Interviewer: What stands out at this site?

Designer: A tryptophan on one of the target's strands, flanked by greasy side chains. The target is [ribosomal protein bS18]-alanine N-acetyltransferase. Every structure and binding effect here is computed, and none is measured.

Interviewer: The target sequence is: MTLADLPAVMVIEHESFTLPWSEEAFRNELTHNHFARYQIMEYRGETIGYAGMWTILDEAHVTNIAVRTAYRGRHLGEKLLRRMMDWAIELGMVRMTLEVRVSNIVARTLYEKMGFTPAGVRKGYYSDNHEDAIIMWCELPRSQSETGEGSEGSW

And the starting binder, a 67-residue minibinder, is: MNMSEFMGLNPNLRIKWAKGVVDHYKERLEKYEASMDPGAREEIKKLKEMIEIFEQLIKLQEELANQ

The two are predicted to dock like this:
């Protein structure tokens, strides 16, 4: 993601979230946060989604995942998260974390299927309805280039 | 599917999130510092560095929220 992508990203942000990020917030994230990693998803030349994380030492902290409303229900959010996980693995991250509303059963079920497990709750976290957030963690495998295709734990 | 409501958060909620991460690291650090395990030394060093970096990022976000 570059600054040139922001107009399209802001369209997605505003249609996706009750409390969207401002364009200034995104601009500052891309220009001032050297730990931030953002990626867009394109389809037929159109930006249809984006995701972001902070990669700090050996941990990846997911900040954003969004897909345009018209493209939802096609597993594209899962594909974005898998791309972010693959990128985190390539960068040498060993764990990934995200936070999700207690009421968002669909997302929680998906994250559990992808290997995330509950690790805590932040009470009254979301400012719109004071809903609790579930903190979830996923252990990341080593990079394919680093581990090789060796039969390491062979007995 | 709504993958994460976290993503539509204003700068103050992002600061609240990051402060919560620091609190979690401080809790882990306290447990490791109470440990007599010699192998905890590297984890203690990593947790201290993680806390420092996150606190710098929180300060940056707080400065941006005041502009």
């Amino acid at each position: 993601m570059t600054l040139a992508d922001l107009p399209a990203v802001m369209v997605i942000e505003h249609e996706s979230f009750t409390l969207p990020w401002s364009e200034e917030a995104f601009r500052n994230e891309l220009t001032h946060n050297h730990f931030a990693r953002y990626q867009i998803m394109e389809y037929r030349g159109e930006t249809i989604g984006y995701a972001g994380m902070w990669t700090i030492l050996d941990e990846a902290h997911v900040t954003n995942i969004a897909v345009r409303t018209a493209y939802r229900g096609r597993h594209l959010g899962e594909k974005l998260l898998r791309r972010m996980m693959d990128w985190a693995i390539e960068l040498g991250m060993v764990r990934m974390t995200l936070e999700v509303r207690v009421s968002n059963i669909v997302a929680r079920t998906l994250y559990e299927k992808m290997g995330f497990t509950p690790a805590g709750v932040r009470k009254g976290y979301y400012s719109d309805n004071h809903e609790d957030a579930i903190i979830m963690w996923c252990e990341l495998p080593r990079s394919q280039s680093e581990t090789g295709e060796g039969s390491e734990g062979s007995w | 599917m709504n993958m994460s409501e976290f993503m539509g958060l204003n700068p103050n909620l992002r600061i609240k999130w990051a402060k919560g991460v620091v609190d979690h690291y401080k809790e882990r650090l306290e447990k490791y510092e109470a440990s007599m395990d010699p192998g905890a030394r590297e984890e203690i060093k990593k947790l201290k560095e993680m806390i420092e970096i996150f606190e710098q990022l929180i300060k940056l976000q707080e400065e941006l929220a005041n502009q």

How do they meet?

Designer: That tryptophan, target W54, touches both binder helices, through R14 and W17 on helix 1 and F54 and L57 on helix 2. The binder's opening loop reaches target W21 and N64.

Interviewer: Is M7->S + W17->F + E49->R worth it?

Designer: Not for binding; no change is expected, and the starting design remains the current lead. At binder position 17, phenylalanine still lies against target H61 and Y125, but gives up W54 and cannot donate the indole's hydrogen bond to E99. The model tolerates this combination.

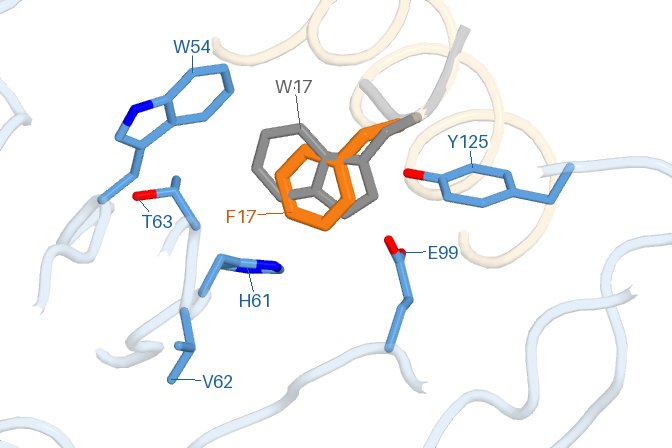
Binder W17->F near target W54, H61, E99 and Y125, with the old side chain gray, the new one orange and target residues blue. Each close-up shows one of several predicted models, with close polar atoms joined by dashes; a bond that most other predictions lack is treated as absent in the text.

Interviewer: Suppose E5->G + Y25->K + L60->F were present. A poorer binder?

Designer: No, a better one by prediction, and it becomes the current lead. Binder G5 trades a salt bridge to target R101 for a backbone hydrogen bond to Y126. Binder K25 pairs with target E59, and the larger F60 spreads from target H32 onto E29 and N33. The mutations share the credit.

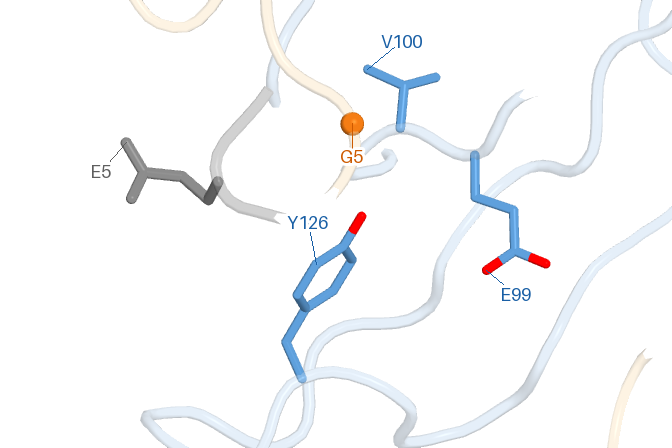
Binder E5->G near target E99, V100 and Y126.

Interviewer: Is L9->F + R14->H + E49->R an improvement or a regression?

Designer: A predicted regression. In the current lead, binder R14 forms a salt bridge with target E29 and hydrogen bonds to Y38 and T63. Histidine, shorter and mostly neutral, keeps only packing. Binder F9 also loses leucine's contacts with target E13, F26 and Y50.

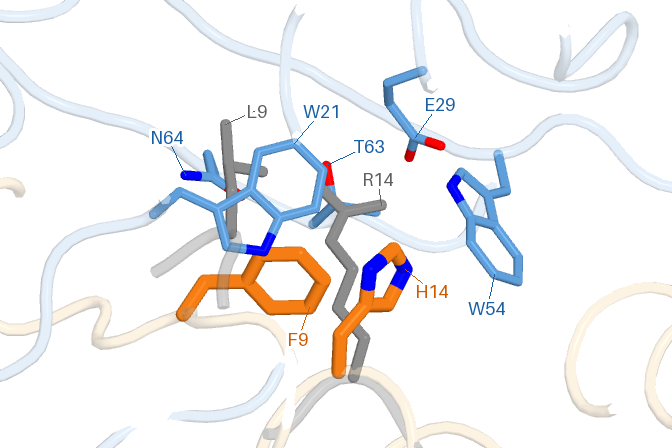
Binder L9->F + R14->H near target W21, E29 and T63.

Interviewer: Weaker or stronger with L9->F + R14->M + Q67->N?

Designer: Weaker, in the model. Binder M14 rests against target W21 and W54 but cannot replace arginine's polar bonds. Binder F9 retains only target W21, and the shorter N67 drops the hydrogen bond to target N28.

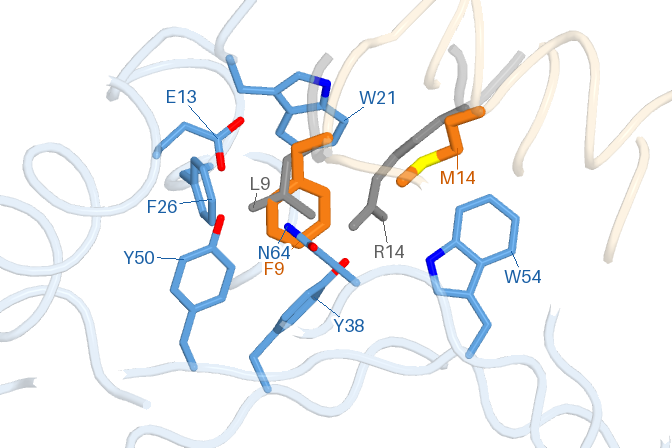
Binder L9->F + R14->M near target W21, Y38 and W54.

Interviewer: Would L9->Q + R14->K + A18->L be worth keeping?

Designer: No, predicted binding declines sharply, and the binder has no reliable placement. Binder K14 keeps the charge but lacks arginine's branched hydrogen-bonding tip, while Q9 makes a greasy contact polar. Those are only possible causes.

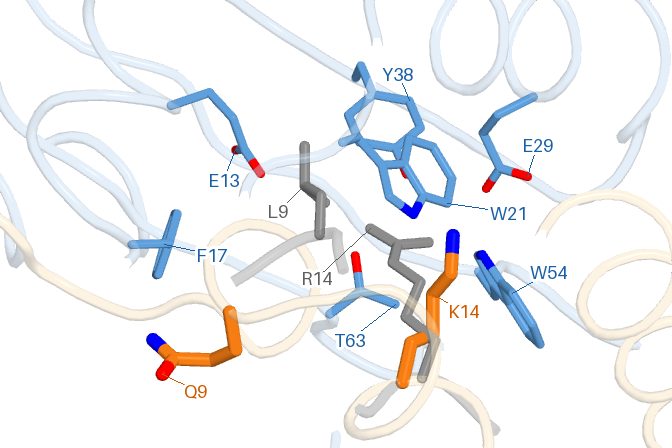
Binder L9->Q + R14->K near target W21, E29 and Y38.

Interviewer: I'm thinking about M1->Q + F6->L + F54->L. Worth it?

Designer: Probably not; binding is predicted to fall. Binder L6 loses the ring's contact with target N64. Binder L54 keeps target I56 but leaves W54 and H61, suggesting that a broad ring fills this space better.

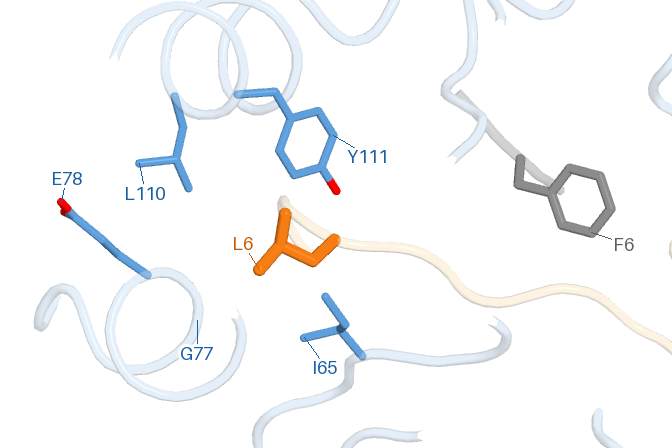
Binder F6->L near target I65, L110 and Y111.

Interviewer: Would M7->I + K16->L + E49->D make a poorer binder?

Designer: Yes, the prediction is poorer. Binder K16 lies along target Y125 and hydrogen-bonds to its backbone, and leucine does neither. Binder I7 comes away from target Y126, and the shorter D49 only grazes target L57.

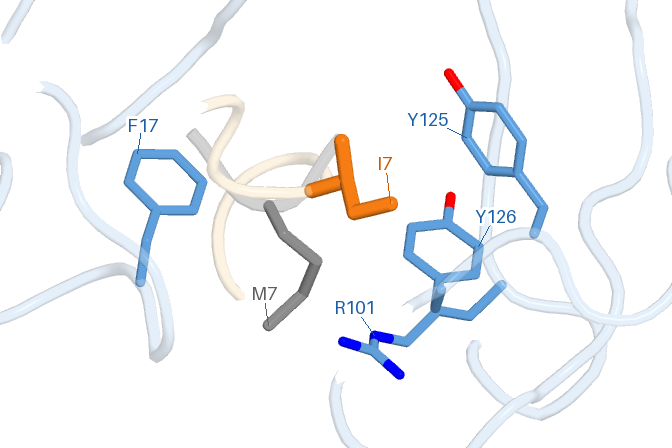
Binder M7->I near target F17, Y125 and Y126.

Interviewer: Does A18->S + M50->K + L64->I improve or regress?

Designer: It regresses in the model. Binder K50 gains salt bridges to target D58 and E59, but approaches the positive R95, which may offset them. Binder I64 also loses target W21. Added charge pairs need not help overall.

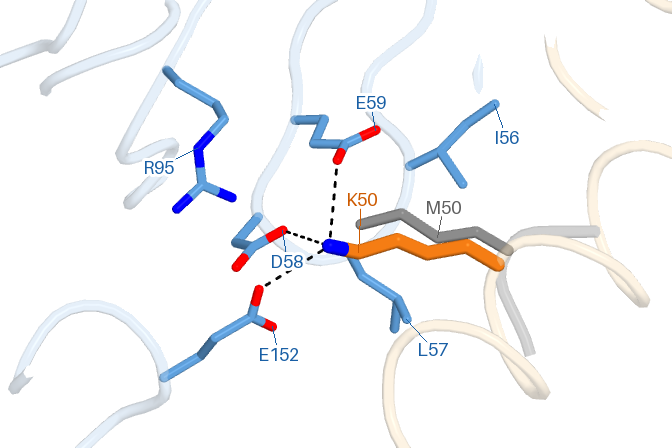
Binder M50->K near target D58, E59 and R95.

Interviewer: And N10->D + G20->D + L57->T, weaker or stronger?

Designer: Much weaker by prediction, with no trustworthy arrangement. Binder L57 normally nestles among target F35, W54 and I56, and a small polar threonine probably fills that patch badly. The new aspartates could also contribute.

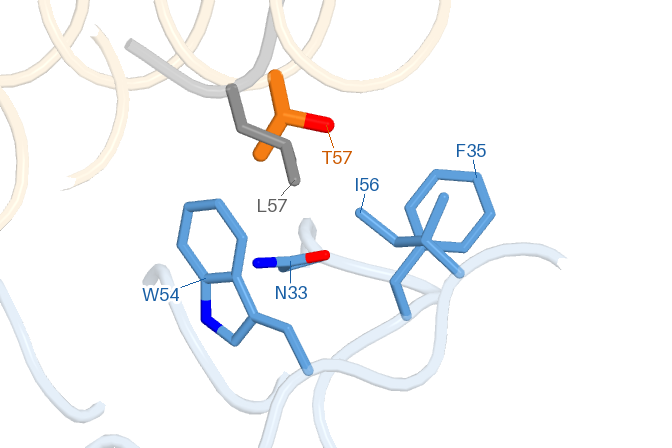
Binder L57->T near target F35, W54 and I56.

Interviewer: If G5->S + M7->S + F54->L were adopted, would they be worth keeping?

Designer: No, computed binding declines. Binder S5 hydrogen-bonds to target N104 in place of Y126, which binder S7 still touches. Binder L54 again loses target W54 and H61, a plausible cost.

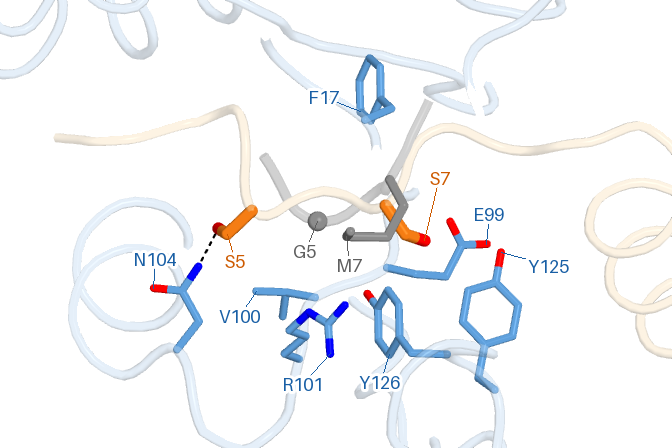
Binder G5->S + M7->S near target N104 and Y126.

Interviewer: Is P11->Y + R28->W + L57->F worth trying?

Designer: Probably not; a steep fall is predicted, and the docking is uncertain. Binder P11 sits against target W21, and binder L57 against the greasy patch. Larger rings might crowd either spot, but there are no dependable contacts to confirm it.

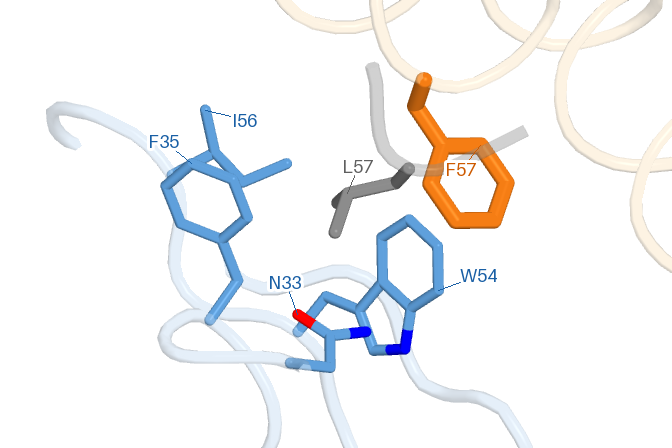
Binder L57->F near target F35, W54 and I56.

Interviewer: Suppose it carries F6->M + L9->P + W17->I. Poorer?

Designer: Yes, far poorer in the model. Binder P9 touches only target F17, abandoning W21 and its neighbours, and proline also restricts the loop's backbone. Binder I17 loses target W54, H61 and T63, while binder M6 makes only glancing contact.

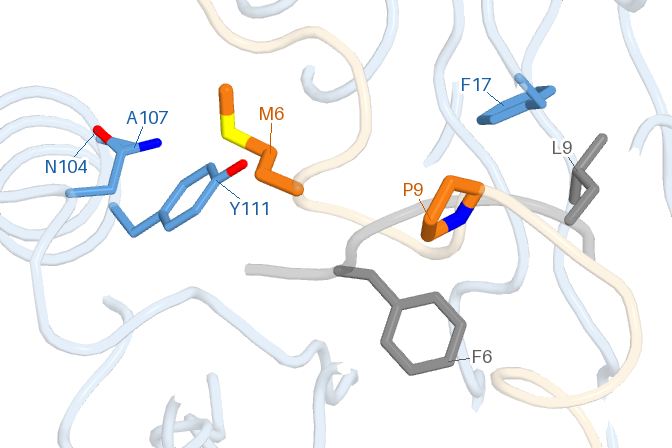
Binder F6->M + L9->P near target F17, N104 and Y111.

Interviewer: Improvement or regression with M7->F + P11->K + F54->L?

Designer: A large predicted regression, without a credible binding position. The mutations alter binder residues that touch target Y126, W21 and W54 respectively, so the damage cannot be pinned on one.

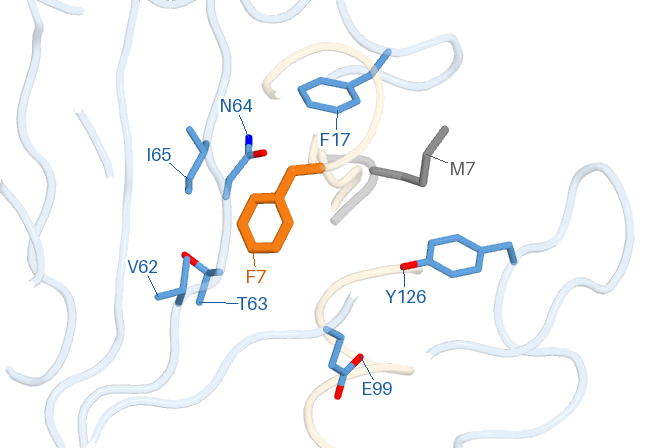
Binder M7->F near target F17, I65 and Y126.

Interviewer: Is S4->W + P11->I + F54->T weaker or stronger?

Designer: Far weaker, the model says, and it cannot place the binder with confidence. Binder S4 has no stable contact to lose. Replacing the binder's P11 and F54 may disturb packing on the target's tryptophans.

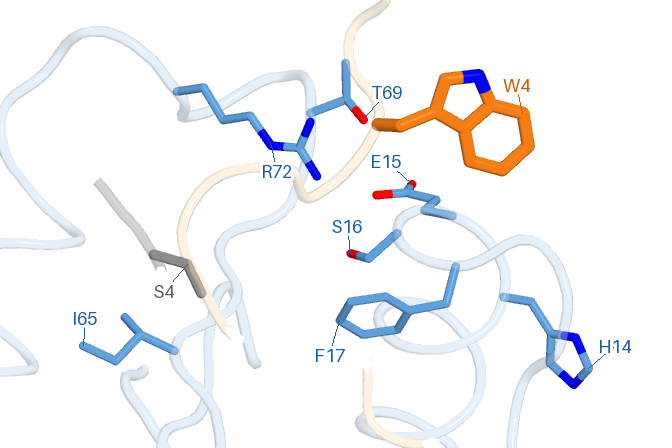
Binder S4->W near target S16, F17 and R72.

Interviewer: Would you keep M3->K + L13->E + W17->M?

Designer: Yes, predicted binding improves greatly, making this the current lead. Binder L13 merely brushes the target's loop, whereas glutamate lies along Y125, Y126 and S127 and accepts hydrogen bonds from S127's side chain and backbone. The flexible binder M17 keeps target W54 and Y125, and K3's backbone bonds to target R72. Binder L9 shifts into a backbone pairing with target T63. The glutamate looks important, though this step doesn't isolate it.

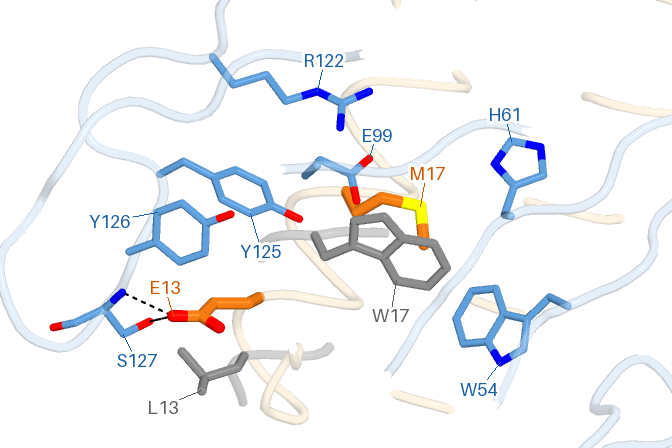
Binder L13->E + W17->M near target W54, Y125, Y126 and S127.

Interviewer: What about R14->G + E49->N + F60->V? Worth it?

Designer: Probably not; binding is predicted to drop heavily. Glycine strips away binder R14's bonds to target E29, Y38 and N64, and may loosen the helix. Binder V60 no longer reaches target E29, H32 or N33, and the opening loop loses backbone pairings with target T63 and I65.

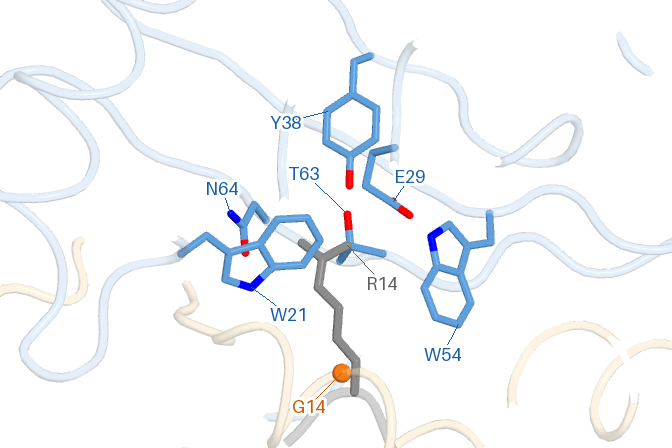
Binder R14->G near target E29, Y38 and N64.

Interviewer: With S4->N + M7->Q + G8->S, does it become poorer?

Designer: No, it is predicted to be better, and becomes the current lead. Binder Q7 keeps the backbone pairing with target I65 and swaps greasy packing for a hydrogen bond to V62's backbone. Binder S8 adds a hydroxyl that bonds to target E13 and N64. These gains plausibly outweigh binder N4's lost backbone bond to target S16.

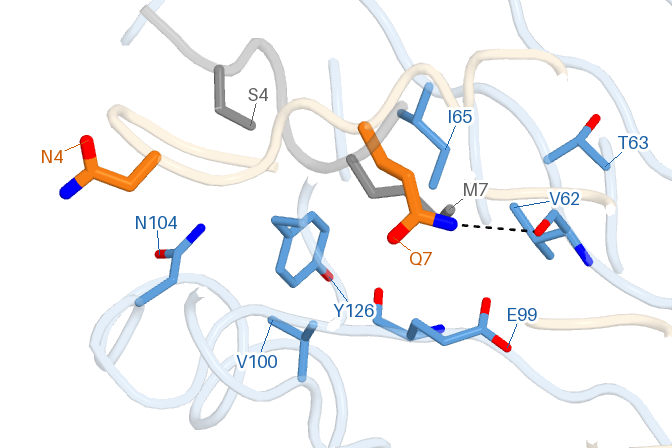
Binder S4->N + M7->Q near target V62, T63 and I65.

Interviewer: Is K3->N + N10->A + L64->Q an improvement or a regression?

Designer: A regression, as modelled. Binder A10 cannot hydrogen-bond to target S127 as asparagine does. Binder Q64 gains a bond to target N28 but loses packing on E29, and binder S8's hydrogen bonds disappear too.

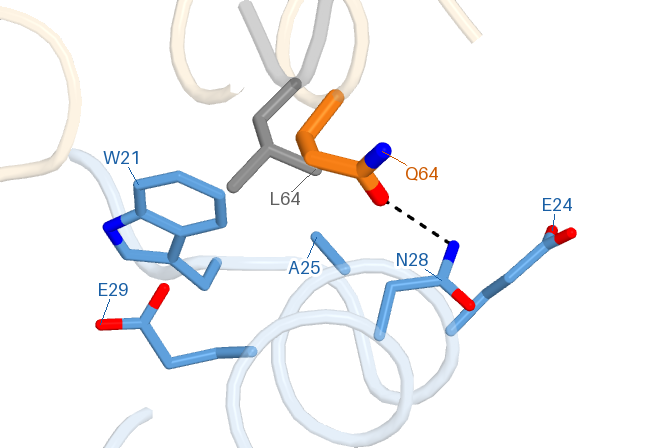
Binder L64->Q near target W21, A25, N28 and E29.

Interviewer: Weaker or stronger with R14->M + M17->R + Q67->K?

Designer: Much weaker, by prediction. Binder R17 gains a salt bridge to target E99 but leaves W54. Binder M14 forfeits arginine's polar network, and K67 loses target E24 and N28. Apparently the new arginine cannot make up for these losses.

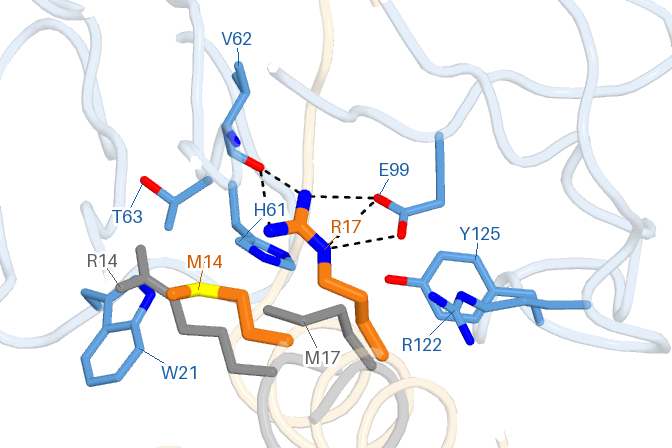
Binder R14->M + M17->R near target W21, E99 and Y125.

Interviewer: Which design comes out best?

Designer: The one combining E5->G + Y25->K + L60->F, M3->K + L13->E + W17->M and S4->N + M7->Q + G8->S. It has a confidently modelled interface and is predicted to bind far better than the start.

Its sequence is: MNKNGFQSLNPNERIKMAKGVVDHKKERLEKYEASMDPGAREEIKKLKEMIEIFEQLIKFQEELANQ

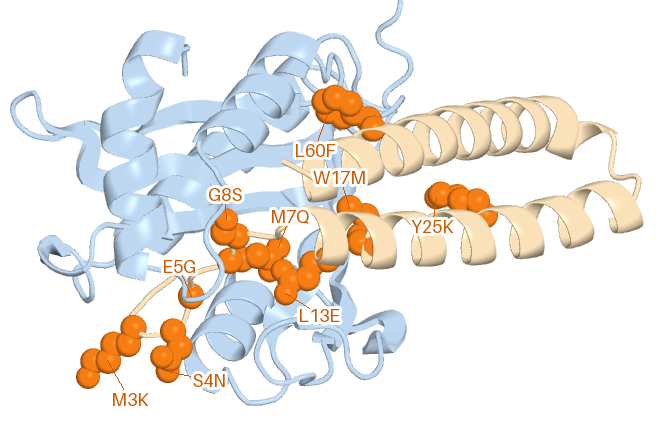
The final complex, with the target pale blue, the binder pale orange and side chains that differ from the start as orange spheres.

Interviewer: So what does this target want?

Designer: The predictions favor a greasy centre with well-placed polar bonds around it, though the mutations come in groups, so each preference is an inference. On the binder, F54 and L57 cover the target's F35, W54 and I56 patch, M17 bridges target W54 and Y125, and F60 and L64 rest on the target's helix around N28 to H32. Binder R14 both packs on the tryptophans and bonds to target E29, Y38 and N64.

Around that centre, the predictions favor binder E13 and K16 at the target's Y125 to S127 loop, and binder K25 opposite target E59. In the opening loop, polar Q7 and S8 supply hydrogen bonds while L9 packs on target T63 and pairs with its backbone.

They discourage replacing binder R14, L9 or P11, shrinking F54, resizing L57, or buying a new salt bridge at the cost of established contacts.